The surface covered by the binder was a largely helical face of a TPR repeat family protein from Orientia tsutsugamushi. Nonpolar side chains made up much of this face, with charged ones alongside them.

Target sequence: MLLIDNYDIAIKHKPDLAEAYMNKGVALRKLGQHQEAIKKFNLAIKYQPGFAEAYMNKGDTLKQLGQREKAIKNFELAIKYNPGLIAPYISNVLKKLEMQ

Starting minibinder, 92 residues: MEASLSAEELVARLESLLRAIIRLRRSGSSEADLRRVRRRKDAVEELIERYLRRKGISPREALDDVFDLLAIAFRLLAADADDDERRRRRAA

In silico complex, binder last:
Amino acid sequence: MLLIDNYDIAIKHKPDLAEAYMNKGVALRKLGQHQEAIKKFNLAIKYQPGFAEAYMNKGDTLKQLGQREKAIKNFELAIKYNPGLIAPYISNVLKKLEMQ
Amino acid sequence: MEASLSAEELVARLESLLRAIIRLRRSGSSEADLRRVRRRKDAVEELIERYLRRKGISPREALDDVFDLLAIAFRLLAADADDDERRRRRAA
């Protein structure tokens, strides 16, 4: 009997890995470690290529680094995969400005 | 005009606009659809600018993210409409 099914089961849970990497990237961004955050968002995208939230977070981080053209390309992919992310993102921006 | 919109009301208008863009990308859009969506986008952007001015916040810095995201959504819609038009011309 082969144990290939166990490896296939582990490989098929890549979406869990993608989410973990995305969460790690968000934490690193909050610490100001933007380049390390981008590395984690890239890993999230690698394990789930349609992960719109990872593209949105990557775009936001690139924008904070002043890399506007790269940020726009990632925002385009985020919107392509889930346009519903735009309204919550803008709401959070407005809330932060209102608190100031 | 609509001088007293809350942040919640602005988000609701943004959501309505985005749902319209998504619907048009799926069903196809005409030049009239694009003009209507552009007018709605411009109106929402003006409302956001007024909201920020009321809060004493510089609209240029705060609008960077908002306008970039709205511009991307509209550009994707316009690109789909242009591709659809090219297909119709070749099929005719």

At the start, the binder's first helix lay against target Pro83, Ile86, Ala87, Ile90 and Ser91. Its second helix and the following loop met target Leu94, Leu97 and Glu98, while its third helix crossed a patch around target Phe75, Ile79 and Tyr89. All structures and binding effects here were computed, not measured, and may be mistaken.

The first step changed arginine 13 to leucine and isoleucine 22 to arginine, and the model indicated a weaker interface. In the first helix, Arg13 had made no steady contact, whereas Ile22 had rested on target Pro83. The variant could not be placed reliably on the target. A charge may have suited the nonpolar proline ring poorly, but the two effects could not be separated, and the starting design was retained.

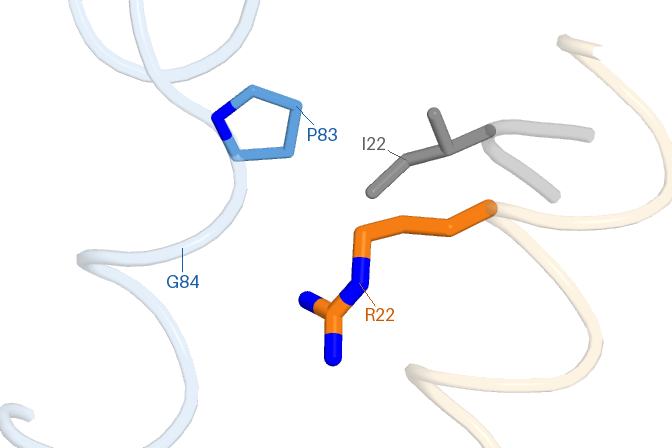
Isoleucine 22 to arginine, with the old side chain gray, the new one orange, and target Pro83 and Gly84 blue. Each close-up shows one of several predicted models, with close polar atoms joined by dashes; the description keeps to bonds found in a majority of the models.

Changing tyrosine 51 to phenylalanine and leucine 69 to methionine strengthened predicted binding. In the second helix, Phe51 lacked the hydroxyl and lost a hydrogen bond to target Glu98, yet lay against both Glu98 and Leu94. In the third, Met69 kept leucine's contacts with target Met56, Phe75, Ile86 and Tyr89 and also reached Ile79. Its flexible, unbranched chain may have fitted this pocket more fully. Both substitutions were carried forward.

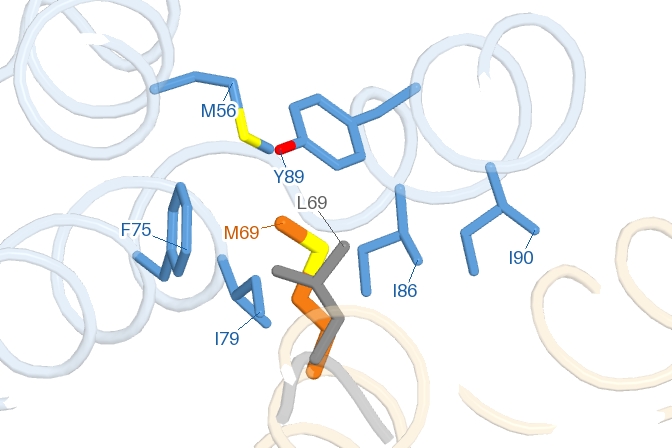
Leucine 69 to methionine among target Met56, Phe75, Ile79, Ile86 and Tyr89.

The model suggested that serine 6 to glutamate, with methionine 69 to tyrosine, left affinity far lower than in the best design so far. Binder Ser6, in a loop, had only grazed target Glu98, while Met69 had occupied the nonpolar pocket. No dependable binding arrangement emerged. A rigid ring bearing a hydroxyl plausibly overfilled the pocket, although repulsion between the new glutamate and target Glu98 was also possible.

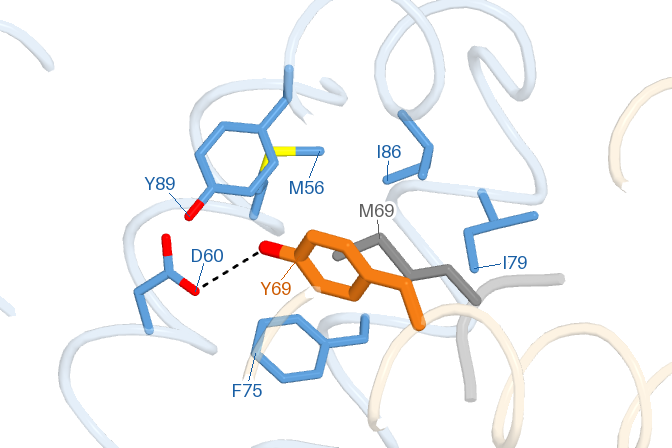
Methionine 69 to tyrosine near target Met56, Asp60, Phe75 and Tyr89.

The next step modeled leucine 14 to phenylalanine and leucine 76 to arginine, which appeared to impair binding. Leu14 in the first helix had touched target Ile90, and Leu76 in the third had touched target Ile79 and Lys80. The variant's placement was uncertain. Added bulk at position 14, or a positive charge beside the target's lysine, could have been responsible.

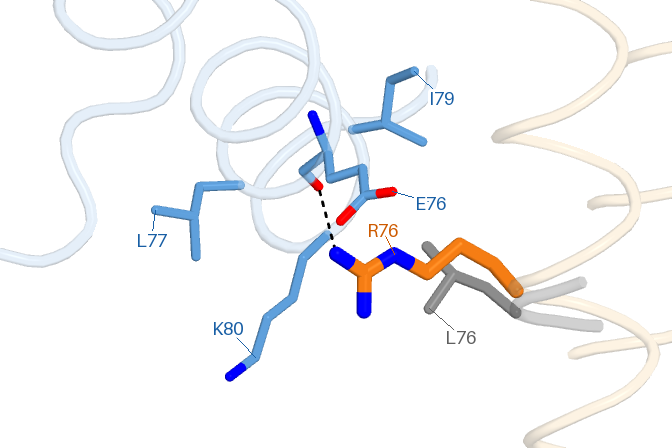
Leucine 76 to arginine beside target Glu76, Ile79 and Lys80.

For the variant with leucine 18 to methionine and methionine 69 to glutamine, computed binding was far worse. Leu18 in the first helix had covered target Ile86 and Ala87, and binder Met69 had shared the Ile86 contact. The model found no convincing complex. Glutamine resembles methionine in length, but its amide is costly to bury without hydrogen bonds, so the pocket may have required nonpolar character as well as fit.

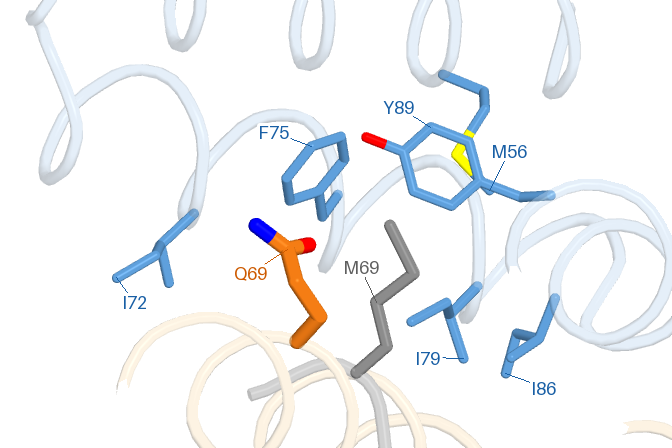
Methionine 69 to glutamine, overlaid on the earlier design's pose, among target Met56, Phe75, Ile79 and Ile86.

With lysine 55 to arginine and aspartate 64 to glutamate, the predicted association seemed to hold. Arg55 in the second helix still touched target Glu98, though without lysine's hydrogen bond to its backbone. Glu64 in the third helix preserved the salt bridge to target Arg68. Each substitution conserved a charge and a partner, and neither was adopted.

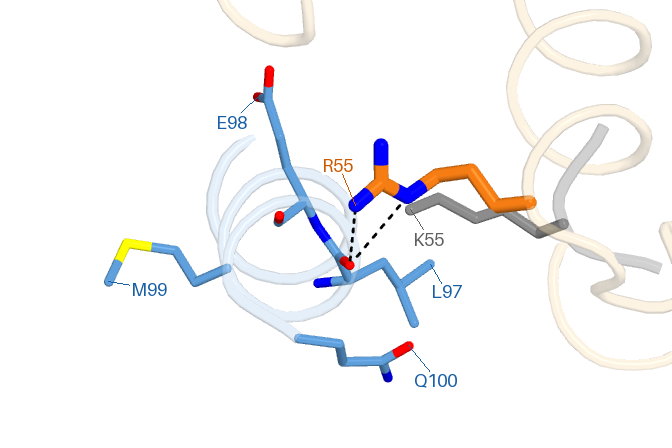
Lysine 55 to arginine near target Leu97 and Glu98.

According to the model, isoleucine 22 to leucine and arginine 26 to glutamate left the interface about as strong as before. Binder Leu22 met target Pro83 more lightly than isoleucine had. Position 26, farther along the first helix, had no steady partner with either charge, which probably explained why the reversal was tolerated. The pair was not kept.

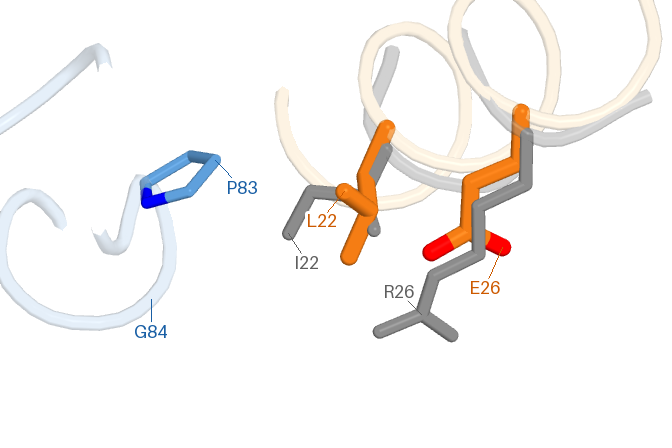
Isoleucine 22 to leucine and arginine 26 to glutamate, with target Pro83 and Gly84.

Changing isoleucine 57 to methionine and aspartate 68 to glutamate strengthened computed binding. In the loop, Ile57 had only brushed target Leu97 and Gln100, whereas the longer Met57 settled against Leu97. Glu68 in the third helix gave up aspartate's salt bridge to target Arg68 and its contact with target Ile72, and the binder's own Ile72 left target Phe75. Meanwhile, binder Leu14 reached target Ile86, binder Leu18 reached target Pro83, and binder Arg25 hydrogen-bonded to the backbone of target Lys80. These gains apparently outweighed the losses, and both substitutions were retained.

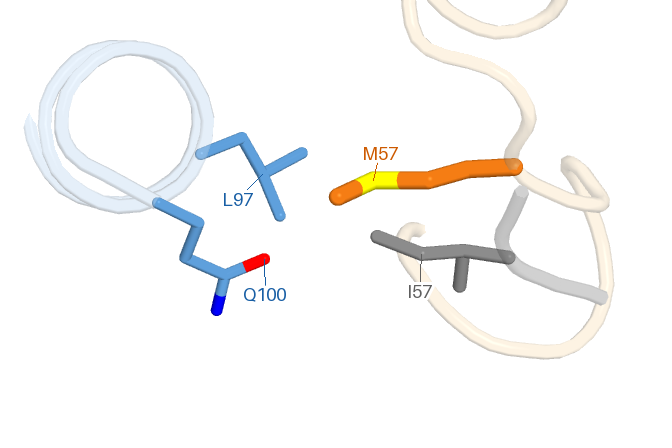
Isoleucine 57 to methionine beside target Leu97 and Gln100.

Leucine 14 to alanine, the model suggested, left affinity higher than before. Leucine had contacted target Ile86, Ala87 and Ile90; alanine scarcely reached Ile90, while binder Val11 gained a contact with target Ala87. The contacts alone did not explain the improvement, though a smaller side chain may have let the first helix sit more comfortably. This became the best design so far.

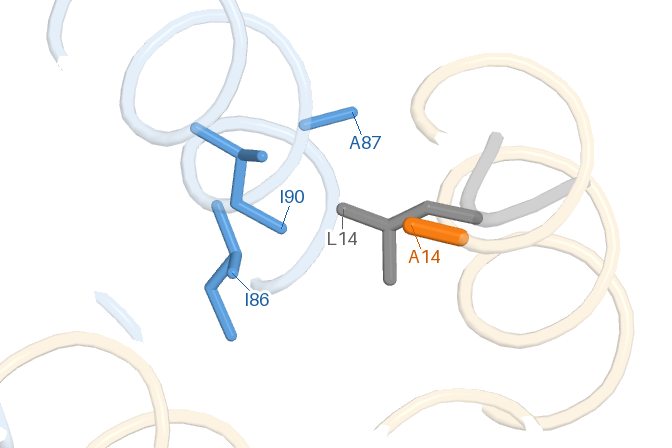
Leucine 14 to alanine opposite target Ile86, Ala87 and Ile90.

Modeled next was glutamate 15 to proline, which appeared to impair binding severely. Binder Glu15 had lain against target Ala87, and the variant had no reliable placement. Proline lacks the backbone amide hydrogen needed within a helix, so it probably distorted the first helix where it crossed the target.

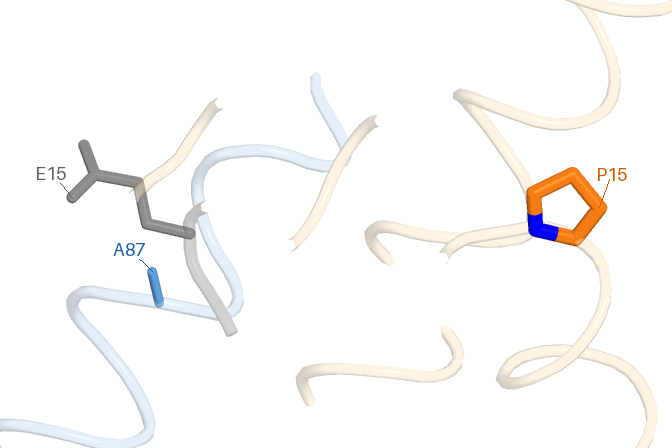
Glutamate 15 to proline, overlaid on the earlier design's pose, beside target Ala87.

The variant with leucine 18 to histidine and glutamate 68 to methionine was predicted to bind far worse. In the best design so far, Leu18 spanned target Pro83, Gly84, Ile86 and Ala87, and binder Glu68 now touched target Ile72. No trustworthy complex was obtained. A polar ring on leucine's nonpolar patch was a likely cause, although it was not tested alone.

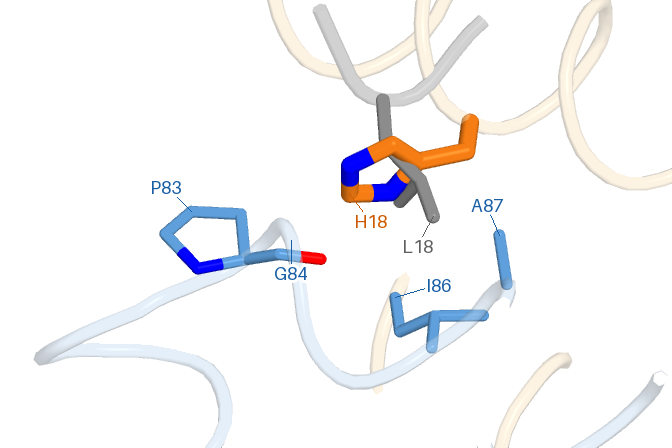
Leucine 18 to histidine against target Pro83, Gly84, Ile86 and Ala87.

With alanine 14 to leucine and lysine 55 to arginine, the modeled association seemed to deteriorate. Binder Leu14 regained target Ile86, Ala87 and Ile90, but binder Val11 lost Ala87. Binder Arg55 lost lysine's faint contact with target Glu98. The result was poorer even though binder Asp65 no longer lay near the like charge of target Asp60. Since Arg55 had been tolerated in an earlier pair, the evidence again favored a small residue at position 14.

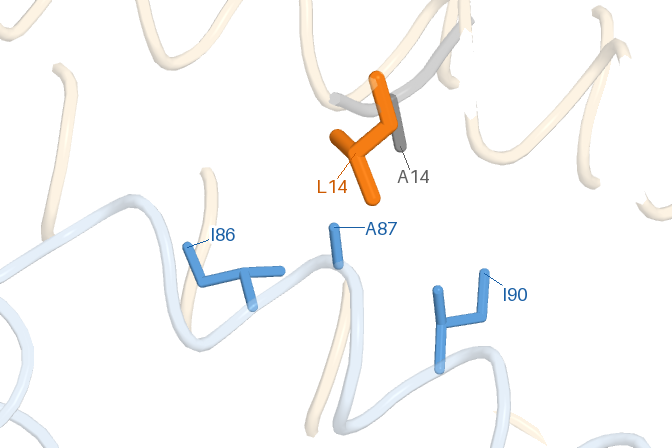
Alanine 14 to leucine opposite target Ile86, Ala87 and Ile90.

The model indicated that leucine 70 to alanine greatly weakened the interface. Leu70 in the third helix had rested on target Ile86, and without it the binder found no well-defined position. This single substitution suggested that leucine's bulk was needed, either to cover Ile86 or to support the binder's own fold.

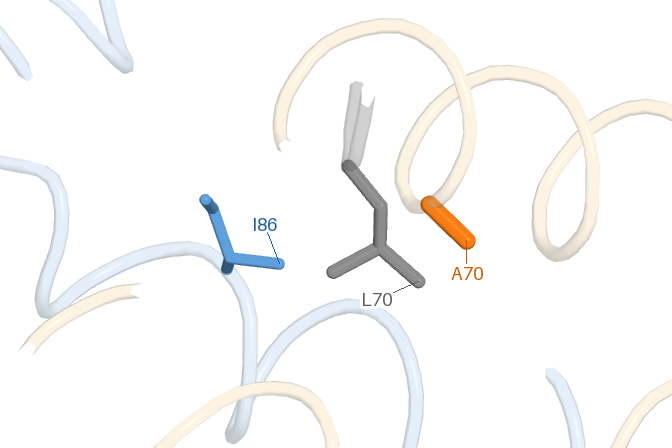
Leucine 70 to alanine beside target Ile86.

Changing phenylalanine 51 to valine and valine 66 to glutamine sharply weakened predicted binding. Binder Phe51 had covered target Leu94, and Val66 in the third helix had met target Tyr89 and Ile90. The new complex was too uncertain to interpret. One substitution shortened a nonpolar side chain and the other put an amide at a nonpolar contact, so either could have done harm.

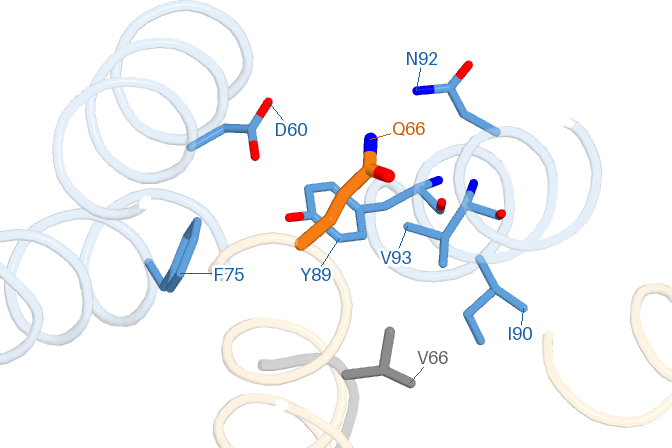
Valine 66 to glutamine, overlaid on the earlier design's pose, near target Tyr89, Ile90 and Val93.

The model suggested that leucine 63 to tyrosine and leucine 70 to phenylalanine left affinity far lower. Loop residue Leu63 had touched target Val93, and binder Leu70 had touched target Ile86. The variant could not be positioned with confidence, perhaps because aromatic rings were too large for spaces that had suited leucine.

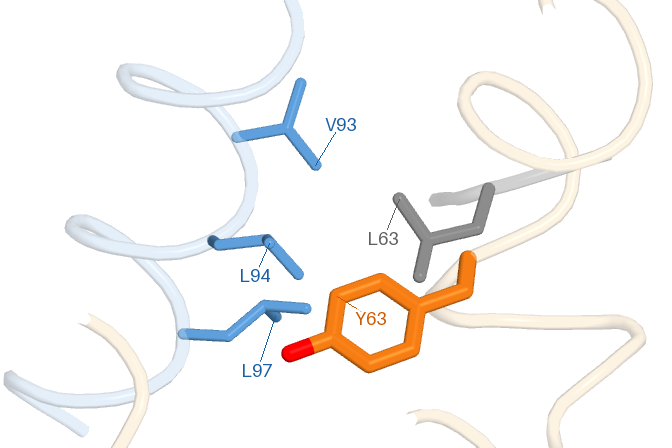
Leucine 63 to tyrosine near target Val93, Leu94 and Leu97.

The following step modeled leucine 10 to isoleucine and aspartate 80 to glutamate, which appeared to enhance binding. In the first helix, Leu10 had skimmed target Ile90, whereas Ile10 lay against target Leu94. Binder Arg25 also gained a hydrogen bond to the backbone of target Ile79. Position 80 in the third helix had no steady contact before or after, so isoleucine's different branching offered a plausible but unproven explanation. Both substitutions were carried forward.

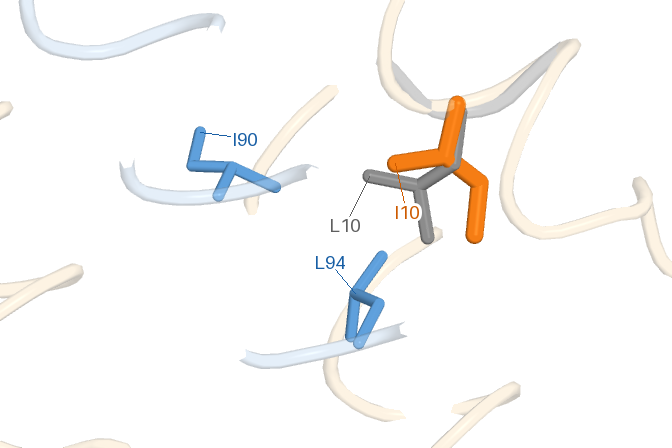
Leucine 10 to isoleucine beside target Ile90 and Leu94.

For the variant with arginine 25 to lysine and phenylalanine 74 to tyrosine, computed binding was about the same. Binder Lys25 lost the hydrogen bonds to the backbone of target Ile79 and Lys80 and only grazed Lys80 and Pro83, suggesting that those bonds were dispensable. Neither ring at position 74 in the third helix steadily engaged the target. The pair was not adopted.

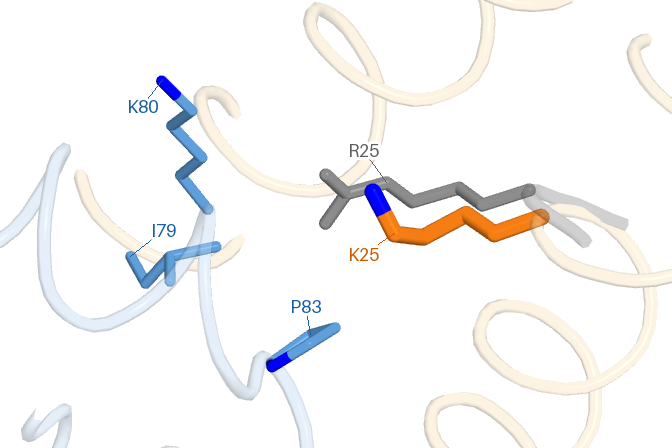
Arginine 25 to lysine near target Ile79, Lys80 and Pro83.

With leucine 52 to alanine and arginine 75 to methionine, the predicted association seemed to deteriorate. Position 52 in the second helix remained in slight contact with target Leu97, but Met75 in the third could not keep arginine's salt bridge to target Glu76. Binder Asp64 also lost its bridge to target Arg68, and binder Leu63 left target Val93. New contacts made by binder Ile48 and Lys55 apparently did not compensate.

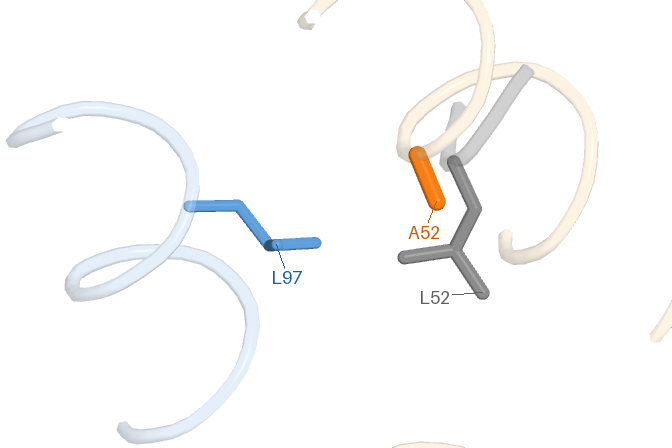
Leucine 52 to alanine beside target Leu97.

In the model, alanine 7 to isoleucine and leucine 18 to tyrosine greatly weakened the interface. Ile7 in the first helix kept target Leu94 and added Lys95 and Glu98. Binder Tyr18 retained target Pro83 and Gly84 but lost Ile86 and Ala87. Nearby, binder Ile21 replaced Ile22 against target Pro83, and binder Val11 lost target Ile90, as though the larger ring had displaced the helix.

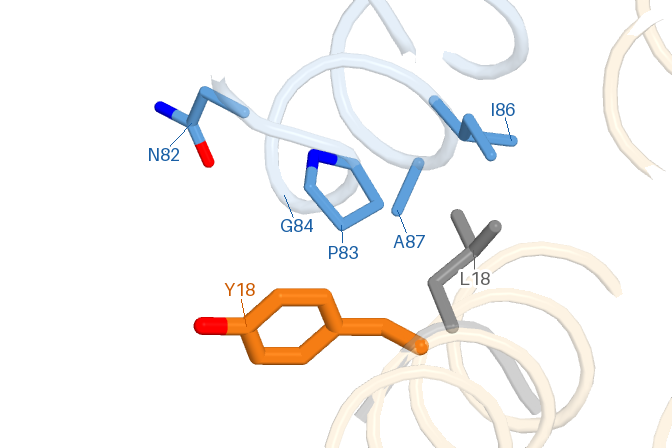
Leucine 18 to tyrosine near target Pro83, Gly84, Ile86 and Ala87.

The best design overall came from the sixteenth step and was predicted to bind far better than the starting protein. Its new residues were Ile10, Ala14, Phe51, Met57, Glu68, Met69 and Glu80.

Final sequence: MEASLSAEEIVARAESLLRAIIRLRRSGSSEADLRRVRRRKDAVEELIERFLRRKGMSPREALDDVFEMLAIAFRLLAAEADDDERRRRRAA

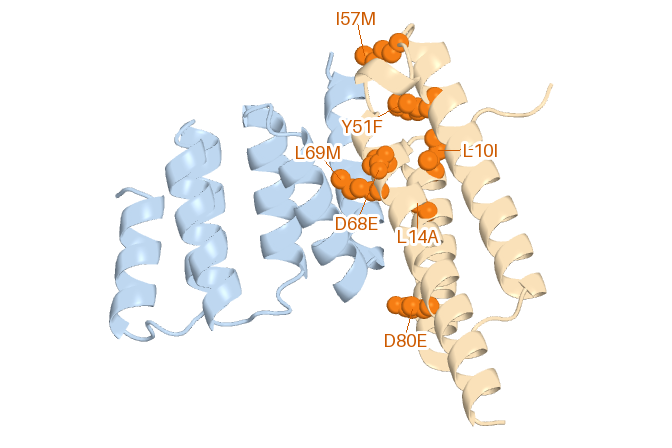
The final complex, with the target pale blue, the binder pale orange, and side chains that differ from the start as orange spheres.

The predictions favored nonpolar side chains of closely matched size. At the center, binder Met69 filled the pocket formed by target Met56, Phe75, Ile79, Ile86 and Tyr89, flanked by binder Val66 and Leu70, while binder Leu18 covered the target around Pro83 and Ala87. Binder Ile10 and Phe51 met target Leu94, and binder Met57 and Leu63 met target Leu97. At binder position 14, alanine was preferred to leucine despite touching less of the target. Around this core, binder Asp64, Asp65 and Arg75 paired with target Arg68, Lys63 and Glu76, respectively.

The clearest changes to avoid, each tested alone, were proline at binder position 15 and alanine at position 70. With less certainty, because they came in pairs, the predictions also disfavored replacing Leu18, placing tyrosine or glutamine at position 69, adding rings or polar groups at the other nonpolar contacts, and removing the charge at position 75.